# Recognizing an acidic helix and an open strand on a NAC domain

The site on this NAC domain-containing protein from Camelineae poses a problem of mixed chemistry. A short helix crowded with glutamates leads into a strand with aromatic side chains and backbone groups available for hydrogen bonding, and beside them lie loops bearing nonpolar residues. A partner has to accommodate charge, cover greasy surface and satisfy polar backbone within a small area.

Target sequence: MSMVEEFYDEEEELVGFRFNPSEEELILDYLLPKLGFYQPKTIYLLEDKDEIYAKVPWRLKHTENGIFEPNEWFYFVKKTNRKVKGWKATGGLKDVLSKKNGKVIGKKRNRSFYVEGERSGWTMTEYSSIGNQNQLLCHLKGP

Starting binder, a 65-residue miniprotein: RRRRRRRRRALARFLIEQFAERRGRKEPLKDMSREEIRELIRELLEALGGGFEFDPERARRRRRR

Co-folded model of the target and the binder:
């Protein structure tokens, strides 16, 4: 068994890949297939975390993986009216446009988490389809 | 640094296994030949898309010439 061959591992090629989707990719490649519009084209599946708003963001348990950027996570979340105190919208509901044809393909809303009136550095972007605002795709970022 | 690399390897193995299952393969990776695993990984790289991009800084830990 050669040590040189053991150090070149095809799995290491995947180590160089990172998950850094555009808003369009999040909606078209992940959210719409989740809603059943068509089969996903990628094999990577985002996890559900419906409890994402149940705790302050630094107490959530996250599955750590090497593909997400540090302190970033992506979750499917069913919408809830109950959030821990601190999450506040930092703007209105905005359209997400396709770069191919300029048409609206979904919506987004930004939120920041506040502690005693000041931003904590935790943010959330909630993505939804035009016709179903109960299934969200959430991009969570820590400080 | 070693912790993050170990996590990337674990995720890589998970992606390979999920891809193999989607292709109808039921054999665990340990029972596949090196050449079969290498080909499966090349097919997986072609199928990734959907927000994945290559970062050469993450890949530089092991280099061979």
């Amino acid at each position: 068994m050669s040590m040189v061959e053991e150090f070149y591992d095809e799995e290491e090629e995947l180590v160089g890949f990172r998950f850094n989707p555009s808003e369009e990719e999040l909606i078209l490649d992940y959210l719409l297939p989740k809603l059943g519009f068509y089969q996903p084209k990628t094999i990577y599946l985002l996890e559900d975390k419906d409890e994402i708003y149940a705790k302050v963001p630094w107490r959530l348990k996250h599955t750590e993986n090497g593909i997400f950027e540090p302190n970033e996570w992506f979750y499917f979340v069913k919408k809830t009216n109950r959030k821990v105190k601190g999450w506040k919208a930092t703007g209105g509901l905005k359209d997400v446009l396709s770069k191919k044809n300029g048409k609206v393909i979904g919506k987004k809303r930004n939120r920041s988490f506040y502690v005693e009136g000041e931003r904590s550095g935790w943010t959330m972007t909630e993505y939804s389809s035009i016709g179903n605002q109960n299934q969200l795709l959430c991009h969570l970022k820590g400080p | 640094r070693r912790r993050r690399r170990r996590r990337r390897r674990a995720l890589a193995r998970f992606l390979i296994e999920q891809f193999a299952e989607r292709r109808g393969r039921k054999e665990p990776l340990k029972d596949m030949s090196r050449e079969e695993i290498r080909e499966l990984i090349r097919e997986l790289l072609e199928a990734l898309g959907g927000g994945f991009e290559f970062d050469p800084e993450r890949a530089r830990r092991r280099r061979r010439r």

Every structure and every effect on binding described here is computed, not measured. Each trial makes one or more swaps in the parent sequence, the best design up to that point, and is compared with it. Swaps always refer to binder residues.

The starting binder has three helices and a short strand. Its first helix lies against target L14, V15 and I67, while arginines from the first two helices meet target E10, E11 and E12. Its strand pairs with the target backbone at G16 and R18.

## The glycine loop, the strand and the surrounding helices

Trial 1 makes G51W, and the predicted consequence is weaker binding. Binder G51, in the loop leading into the strand, forms a backbone hydrogen bond with target N20. With tryptophan there, the binder has no reliable placement on the target. The loop may need glycine's small size or its freedom to turn.

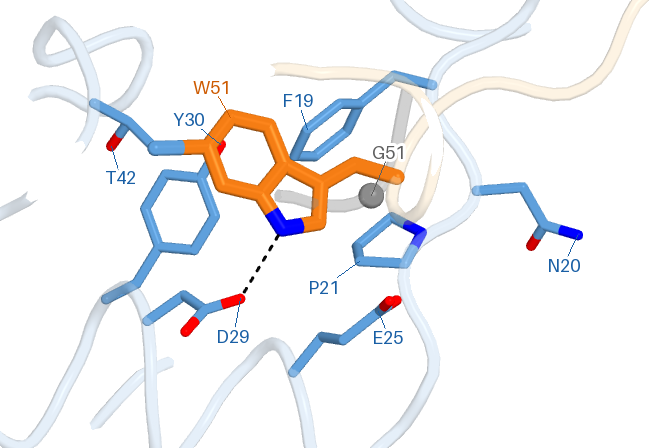
G51W near target N20, P21 and Y30, with the old side chain in gray, the new one in orange and target residues in blue. These views use one predicted model apiece and draw its polar contacts as dashes; only those that persist from model to model count as bonds in the text.

Trial 2 tests R62W, and the variant is predicted to bind less favorably than the parent sequence. Binder R62, in the third helix, has no lasting contact with the target, yet the variant's position becomes uncertain. The contacts do not explain this.

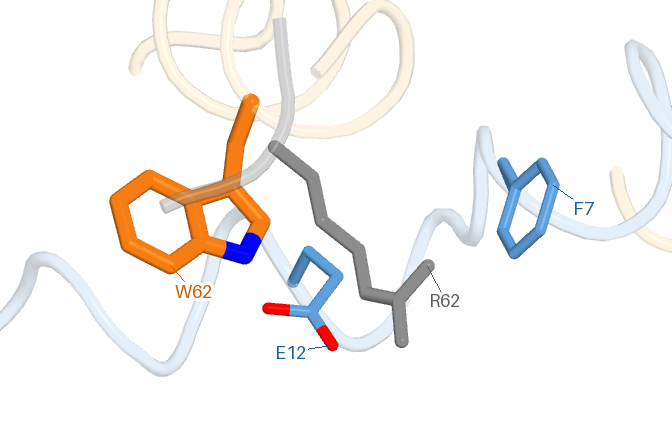
R62W, laid onto the parent's pose, near target F7 and E12.

In trial 3, the sequence containing R3E+F52Q is predicted to bind more loosely. Binder R3 makes no steady contact, but F52 rests against target F17, F19, Y44 and I67. The variant finds no convincing pose. An amide would suit that nonpolar patch poorly, although the charge reversal at position 3 may also contribute.

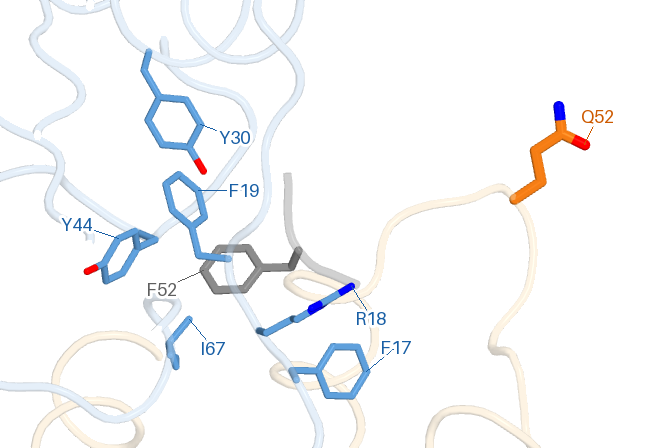
F52Q, laid onto the parent's pose, beside target F17, F19, Y44 and I67.

Trial 4 combines A12V+I41R+L48Y, with weakened binding as the computed result. In the parent, binder A12 touches target L14, I41 lies against target E10, and L48 only grazes target L14, F17 and T42. All three side chains grow, so crowding is plausible, but the modelled complex is too uncertain to single out a swap.

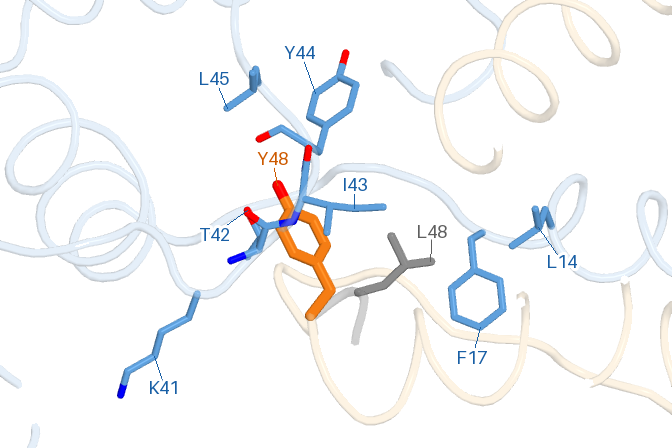
L48Y, laid onto the parent's pose, near target L14, F17 and T42.

Trial 5 introduces F52K+E53L+R58M, and the variant is computed to bind less favorably than its parent. The swaps put a charge where binder F52 meets nonpolar surface, remove the E53 salt bridge to target R18, and replace R58, which hydrogen-bonds to the backbone of target G66 and I67. No dependable pose remains, and any of these changes could be responsible.

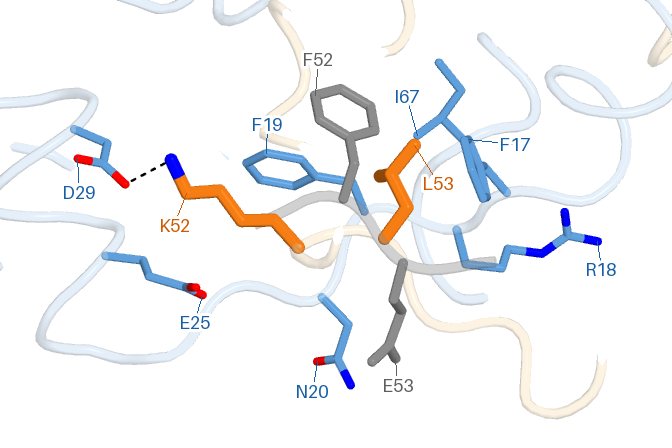
F52K and E53L beside target F17, R18 and F19.

In trial 6, the R13M+G50K sequence is expected to hold the target more loosely. Binder R13 forms a salt bridge with target E11, and the backbone of G50 hydrogen-bonds to target Y30. Methionine cannot form that salt bridge, and lysine may restrict the loop. The variant cannot be placed with confidence, and the two effects cannot be separated.

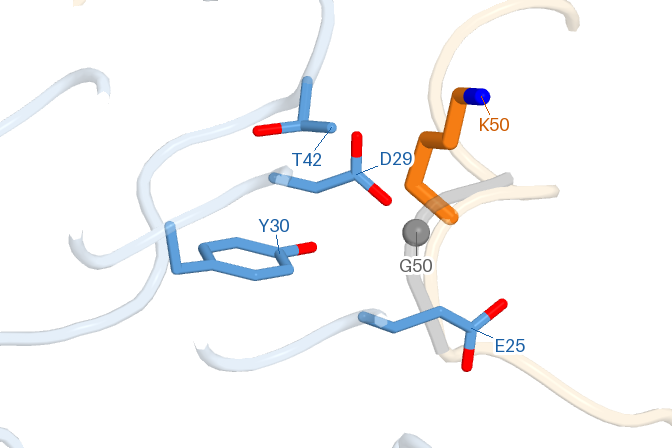
G50K near target E25, D29 and Y30.

Trial 7 makes A12F alone, and its predicted effect is to weaken binding. The methyl group of binder A12 sits against target L14, whereas the phenylalanine variant has no well-defined pose. A broad, rigid ring may simply be the wrong shape for this space.

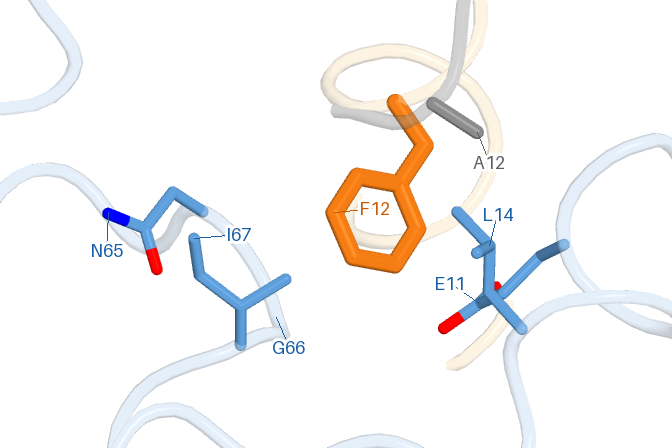
A12F near target E11, L14 and I67.

Trial 8 pairs R3K+F52M, and the modelled complex is less favorable than the parent's. Both swaps are conservative: binder position 3, which has no steady contact, stays positive, and position 52 stays nonpolar. Even so, the pose becomes unreliable. If position 52 is responsible, nonpolar character alone is not enough against target F17, F19, Y44 and I67.

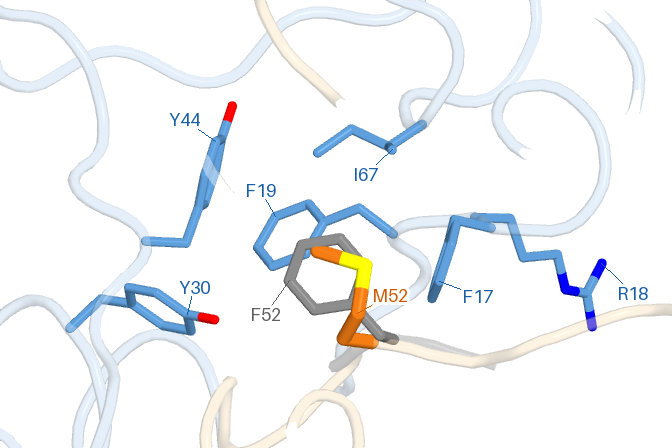
F52M beside target F17, F19, Y44 and I67.

## The face of the first helix

In trial 9, the sequence containing R8A+R22Q is predicted to bind about as tightly as the parent. Alanine at binder position 8 keeps arginine's contact with target V15 but gives up the packing and backbone hydrogen bond at target G66. Q22 only brushes target T42, I43 and Y44, where R22 leans on I43. Binder R58 gains a hydrogen bond to the backbone of target F17, which may offset these losses. Neither arginine appears essential, and the starting design remains the parent sequence.

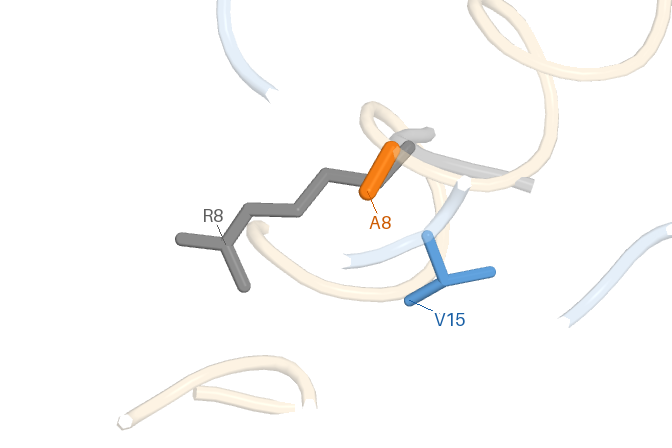
R8A beside target V15, with the old binder laid onto the new pose.

Trial 10 makes L11F, and the predicted consequence is stronger binding. Leucine at this binder position touches target N65 and I67. Phenylalanine keeps both contacts and also reaches target Y44, so the gain probably comes from covering more nonpolar surface between the two target loops. L11F is carried forward.

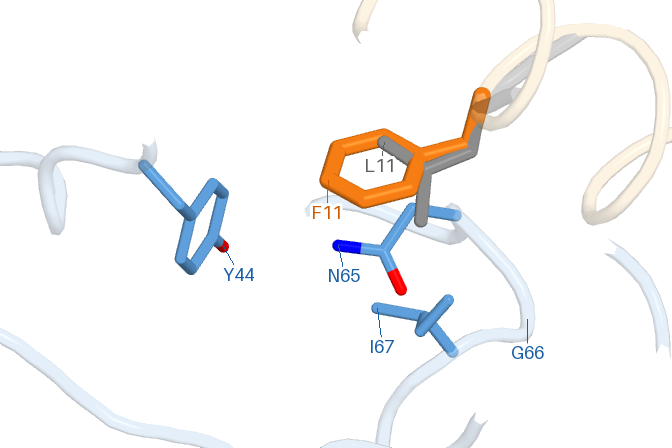
L11F among target Y44, N65 and I67.

Trial 11 adds R7L+A12M+F54Y, and this variant is predicted to bind more favorably than the parent sequence. Binder L7 still rests on target E64, though without arginine's salt bridge or its contact with target N65. M12 extends beyond target L14 to F17 and I67; a flexible chain may fit where the ring of trial 7 apparently does not. Y54 keeps the packing on target G16 and F17, and its hydroxyl allows hydrogen bonds to both the side chain and backbone of target E13.

The whole binder also shifts. Its R3 takes up a salt bridge with target E64 and R4 bonds to the backbone of target F68, while I41 leaves target E10 and L44 leaves target L14. No single swap can claim the gain, and all three enter the parent sequence.

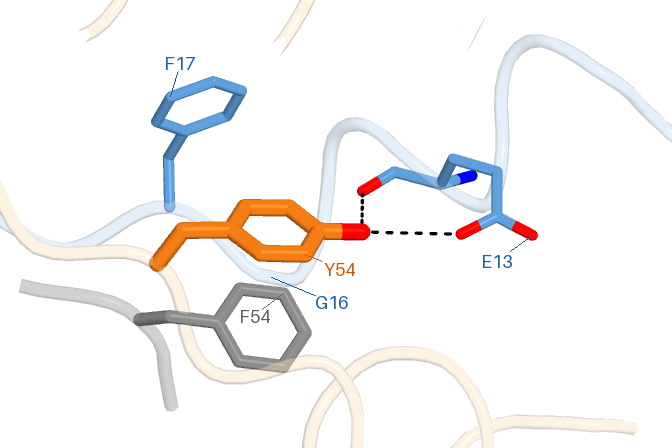
F54Y beside target E13, G16 and F17.

In trial 12, the sequence containing R8Q+F52I is computed to bind more tightly. Binder R8 hydrogen-bonds to the backbone of target V15 and G66, whereas Q8 bonds to that of G16, F17 and G66 and packs against F17. An amide both donates and accepts hydrogen bonds, which suits it to bridging the target's strand and the neighboring loop.

Binder I52 keeps contact with target F19 and trades target Y44 and I67 for target L45, so an aromatic ring is not obligatory here. Meanwhile binder F11 loses target Y44 and M12 loses target L14. This trial does not divide the credit, and both swaps are kept.

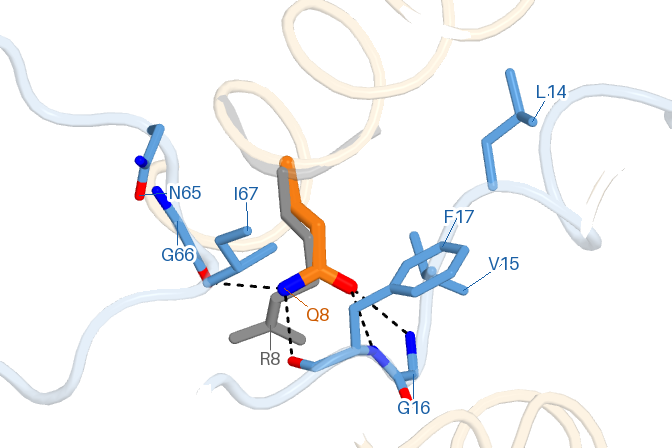
R8Q between target G16 and F17 and the loop carrying G66 and I67.

## The second helix and the strand pairing

Trial 13 makes E46K, with binding predicted to be roughly preserved. Neither residue at this position in the binder's second helix makes steady contact with the target, which probably explains why a charge reversal is tolerated. A backbone hydrogen bond from binder R34 to target Y8 disappears at no evident cost. The parent sequence stays as it is.

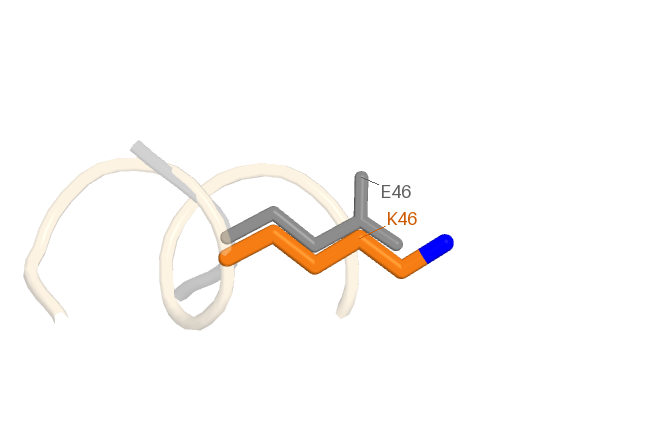
E46K, with no target residue close enough to be drawn.

Trial 14 tests E53T, and the variant is expected to bind about as favorably as the parent. Binder E53 engages target R18 through packing, a salt bridge and a backbone hydrogen bond. Threonine keeps only the backbone bond, and binder R34 again loses its bond to target Y8. The salt bridge seems to be worth little, perhaps because water competes for both charges. The swap is not adopted.

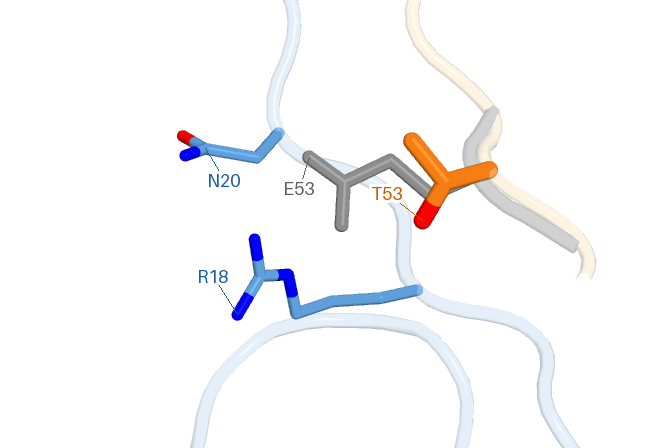
E53T beside target R18 and N20.

## The cleft and the acidic rim around target F17

In trial 15, the sequence containing Q8H+E53I+Y54E is predicted to bind far more loosely. Binder H8 keeps hydrogen bonds to the backbone of target F17 and G66 but loses the one to G16. I53 preserves the strand pairing and packs on target R18 and N20, without a salt bridge. E54 still touches target F17 but lacks tyrosine's bond to the backbone of target E13, and it brings negative charge toward an acidic helix. Binder L48 and G49 also lose their bonds to target K41 and Y30, respectively. Since trial 14 shows the salt bridge to be expendable, positions 8 and 54 are the likelier causes, though neither is isolated.

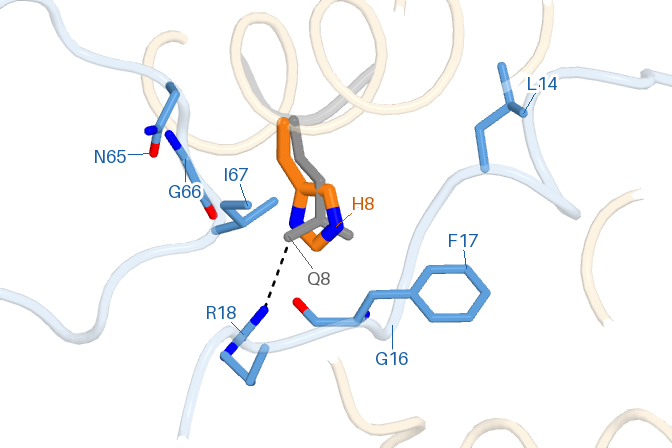
Q8H near target G16, F17 and G66.

Trial 16 makes I41E, and the computed consequence is much weaker binding. Binder I41 lies against target E13 and F17. Glutamate still touches F17 and gains packing and a backbone hydrogen bond at target L14, but binder R13 loses its salt bridge to target E11, and R34 loses contacts with target Y8 and E13. A new hydrogen bond is evidently poor compensation, probably because a carboxylate is costly to bury between an aromatic ring and other acids.

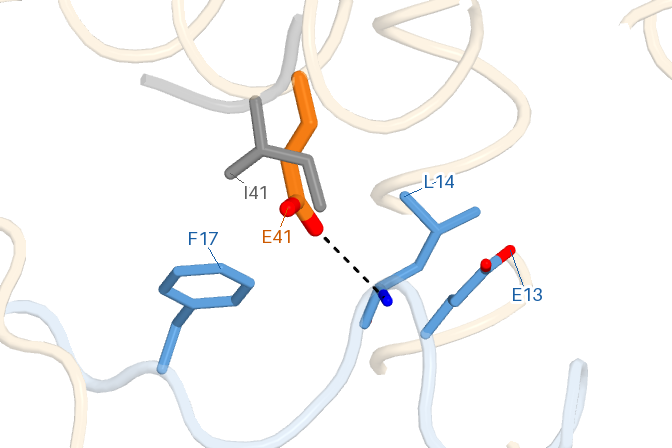
I41E beside target E13, L14 and F17.

Trial 17 restores arginine with Q8R, and the variant is predicted to bind far less favorably than the parent sequence. Binder R8 returns to the backbone of target V15 and G66, abandoning glutamine's bonds to G16 and F17. Binder R9 and R13 also lose their packing on target L14. This single swap shows that glutamine matters greatly in the present design, probably through its fit to the target backbone. It also accords with trial 9, where arginine at this position offers no clear advantage.

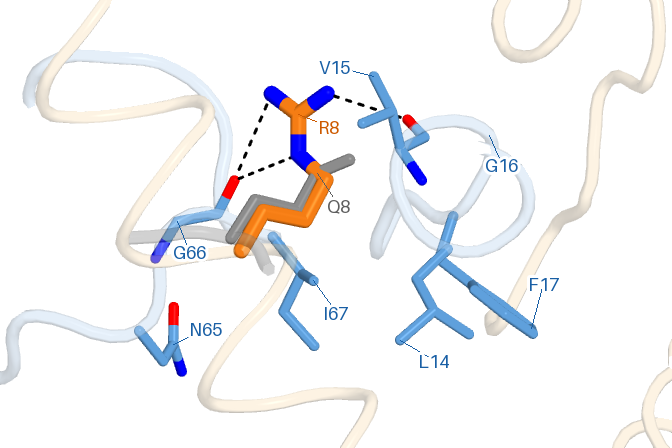
Q8R among target V15, G16, F17 and G66.

## The strand's outer face and its neighbors

In trial 18, the E53T+R63A sequence is expected to bind with essentially unchanged tightness. Binder T53 again keeps just the backbone bond to target R18, and A63 gives up a salt bridge from the third helix to target E12. Both ion pairs appear dispensable, the latter perhaps because binder R5 also pairs with E12. The parent sequence is retained.

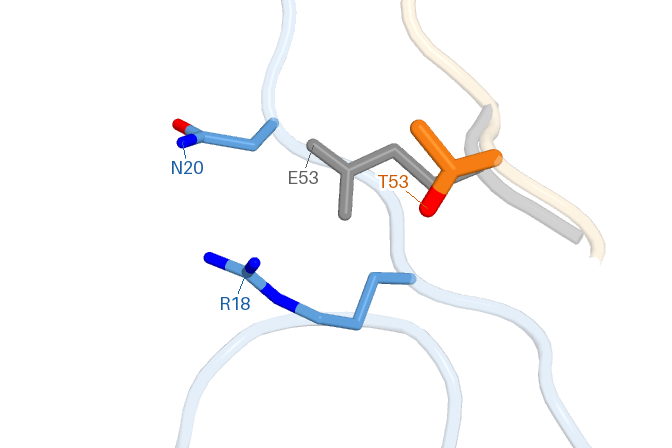
E53T next to target R18 and N20.

Trial 19 joins E46K+E53T, and the predicted result is about the same binding as the parent's. Binder K46 stays clear of the target, and T53 holds the backbone pairing with target R18 without the salt bridge. Binder R9 gains a salt bridge to target E11 and R4 touches target P70, to no clear benefit. Two swaps that are neutral separately remain neutral together, and neither is carried forward.

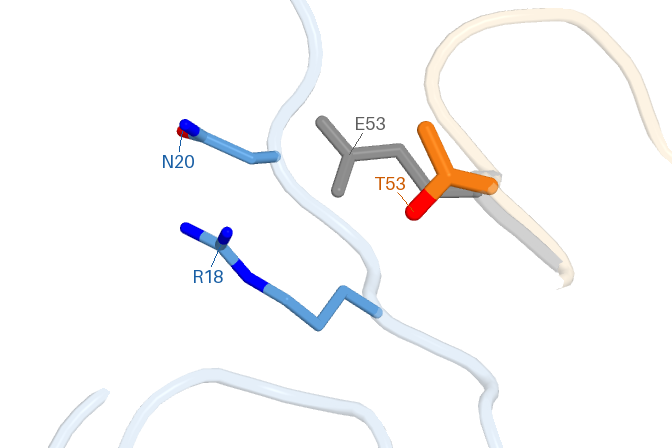
E53T alongside target R18 and N20.

## The interface as a whole

The best design is that of trial 12, which differs from the start by R7L+R8Q+L11F+A12M+F52I+F54Y. It is predicted to bind far better than the starting binder, and its modelled interface is well defined.

Final sequence: RRRRRRLQRAFMRFLIEQFAERRGRKEPLKDMSREEIRELIRELLEALGGGIEYDPERARRRRRR

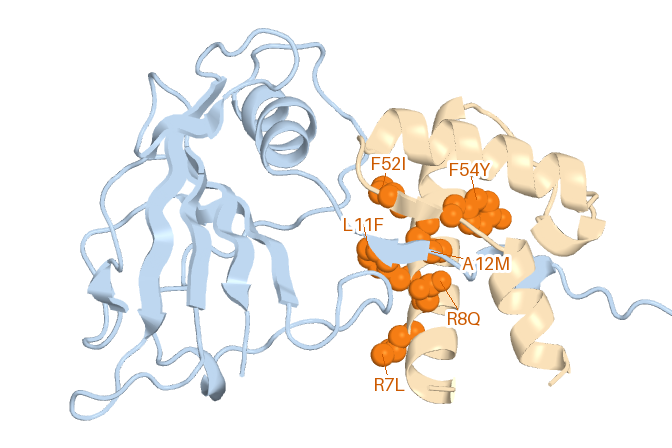
The whole final complex, with the target in pale blue, the binder in pale orange and the side chains that differ from the start as orange spheres.

The predictions favor a binder organized around target F17 and the backbone beside it. The clearest preference is for glutamine at binder position 8, linking target G16, F17 and G66. Nonpolar side chains surround this polar link: phenylalanine at binder position 11 covers target L45 and I67, and isoleucine at 41 meets target E13 and F17. Methionine at 12, isoleucine at 52 and tyrosine at 54 complete the packing on target F17 and F19, although each is supported only in combination with other swaps.

Along the strand, the favored design keeps backbone pairing with target G16, R18 and N20, entered through a loop of glycines. Its arginines face the target's glutamates, but the salt bridges from binder positions 53 and 63 appear optional, and position 46 accepts either charge.

The predictions disfavor arginine at binder position 8, an acid at 41, phenylalanine at 12, and tryptophan at 51 or 62. With less certainty, they also argue against polar or charged side chains at 52 and an acid at 54.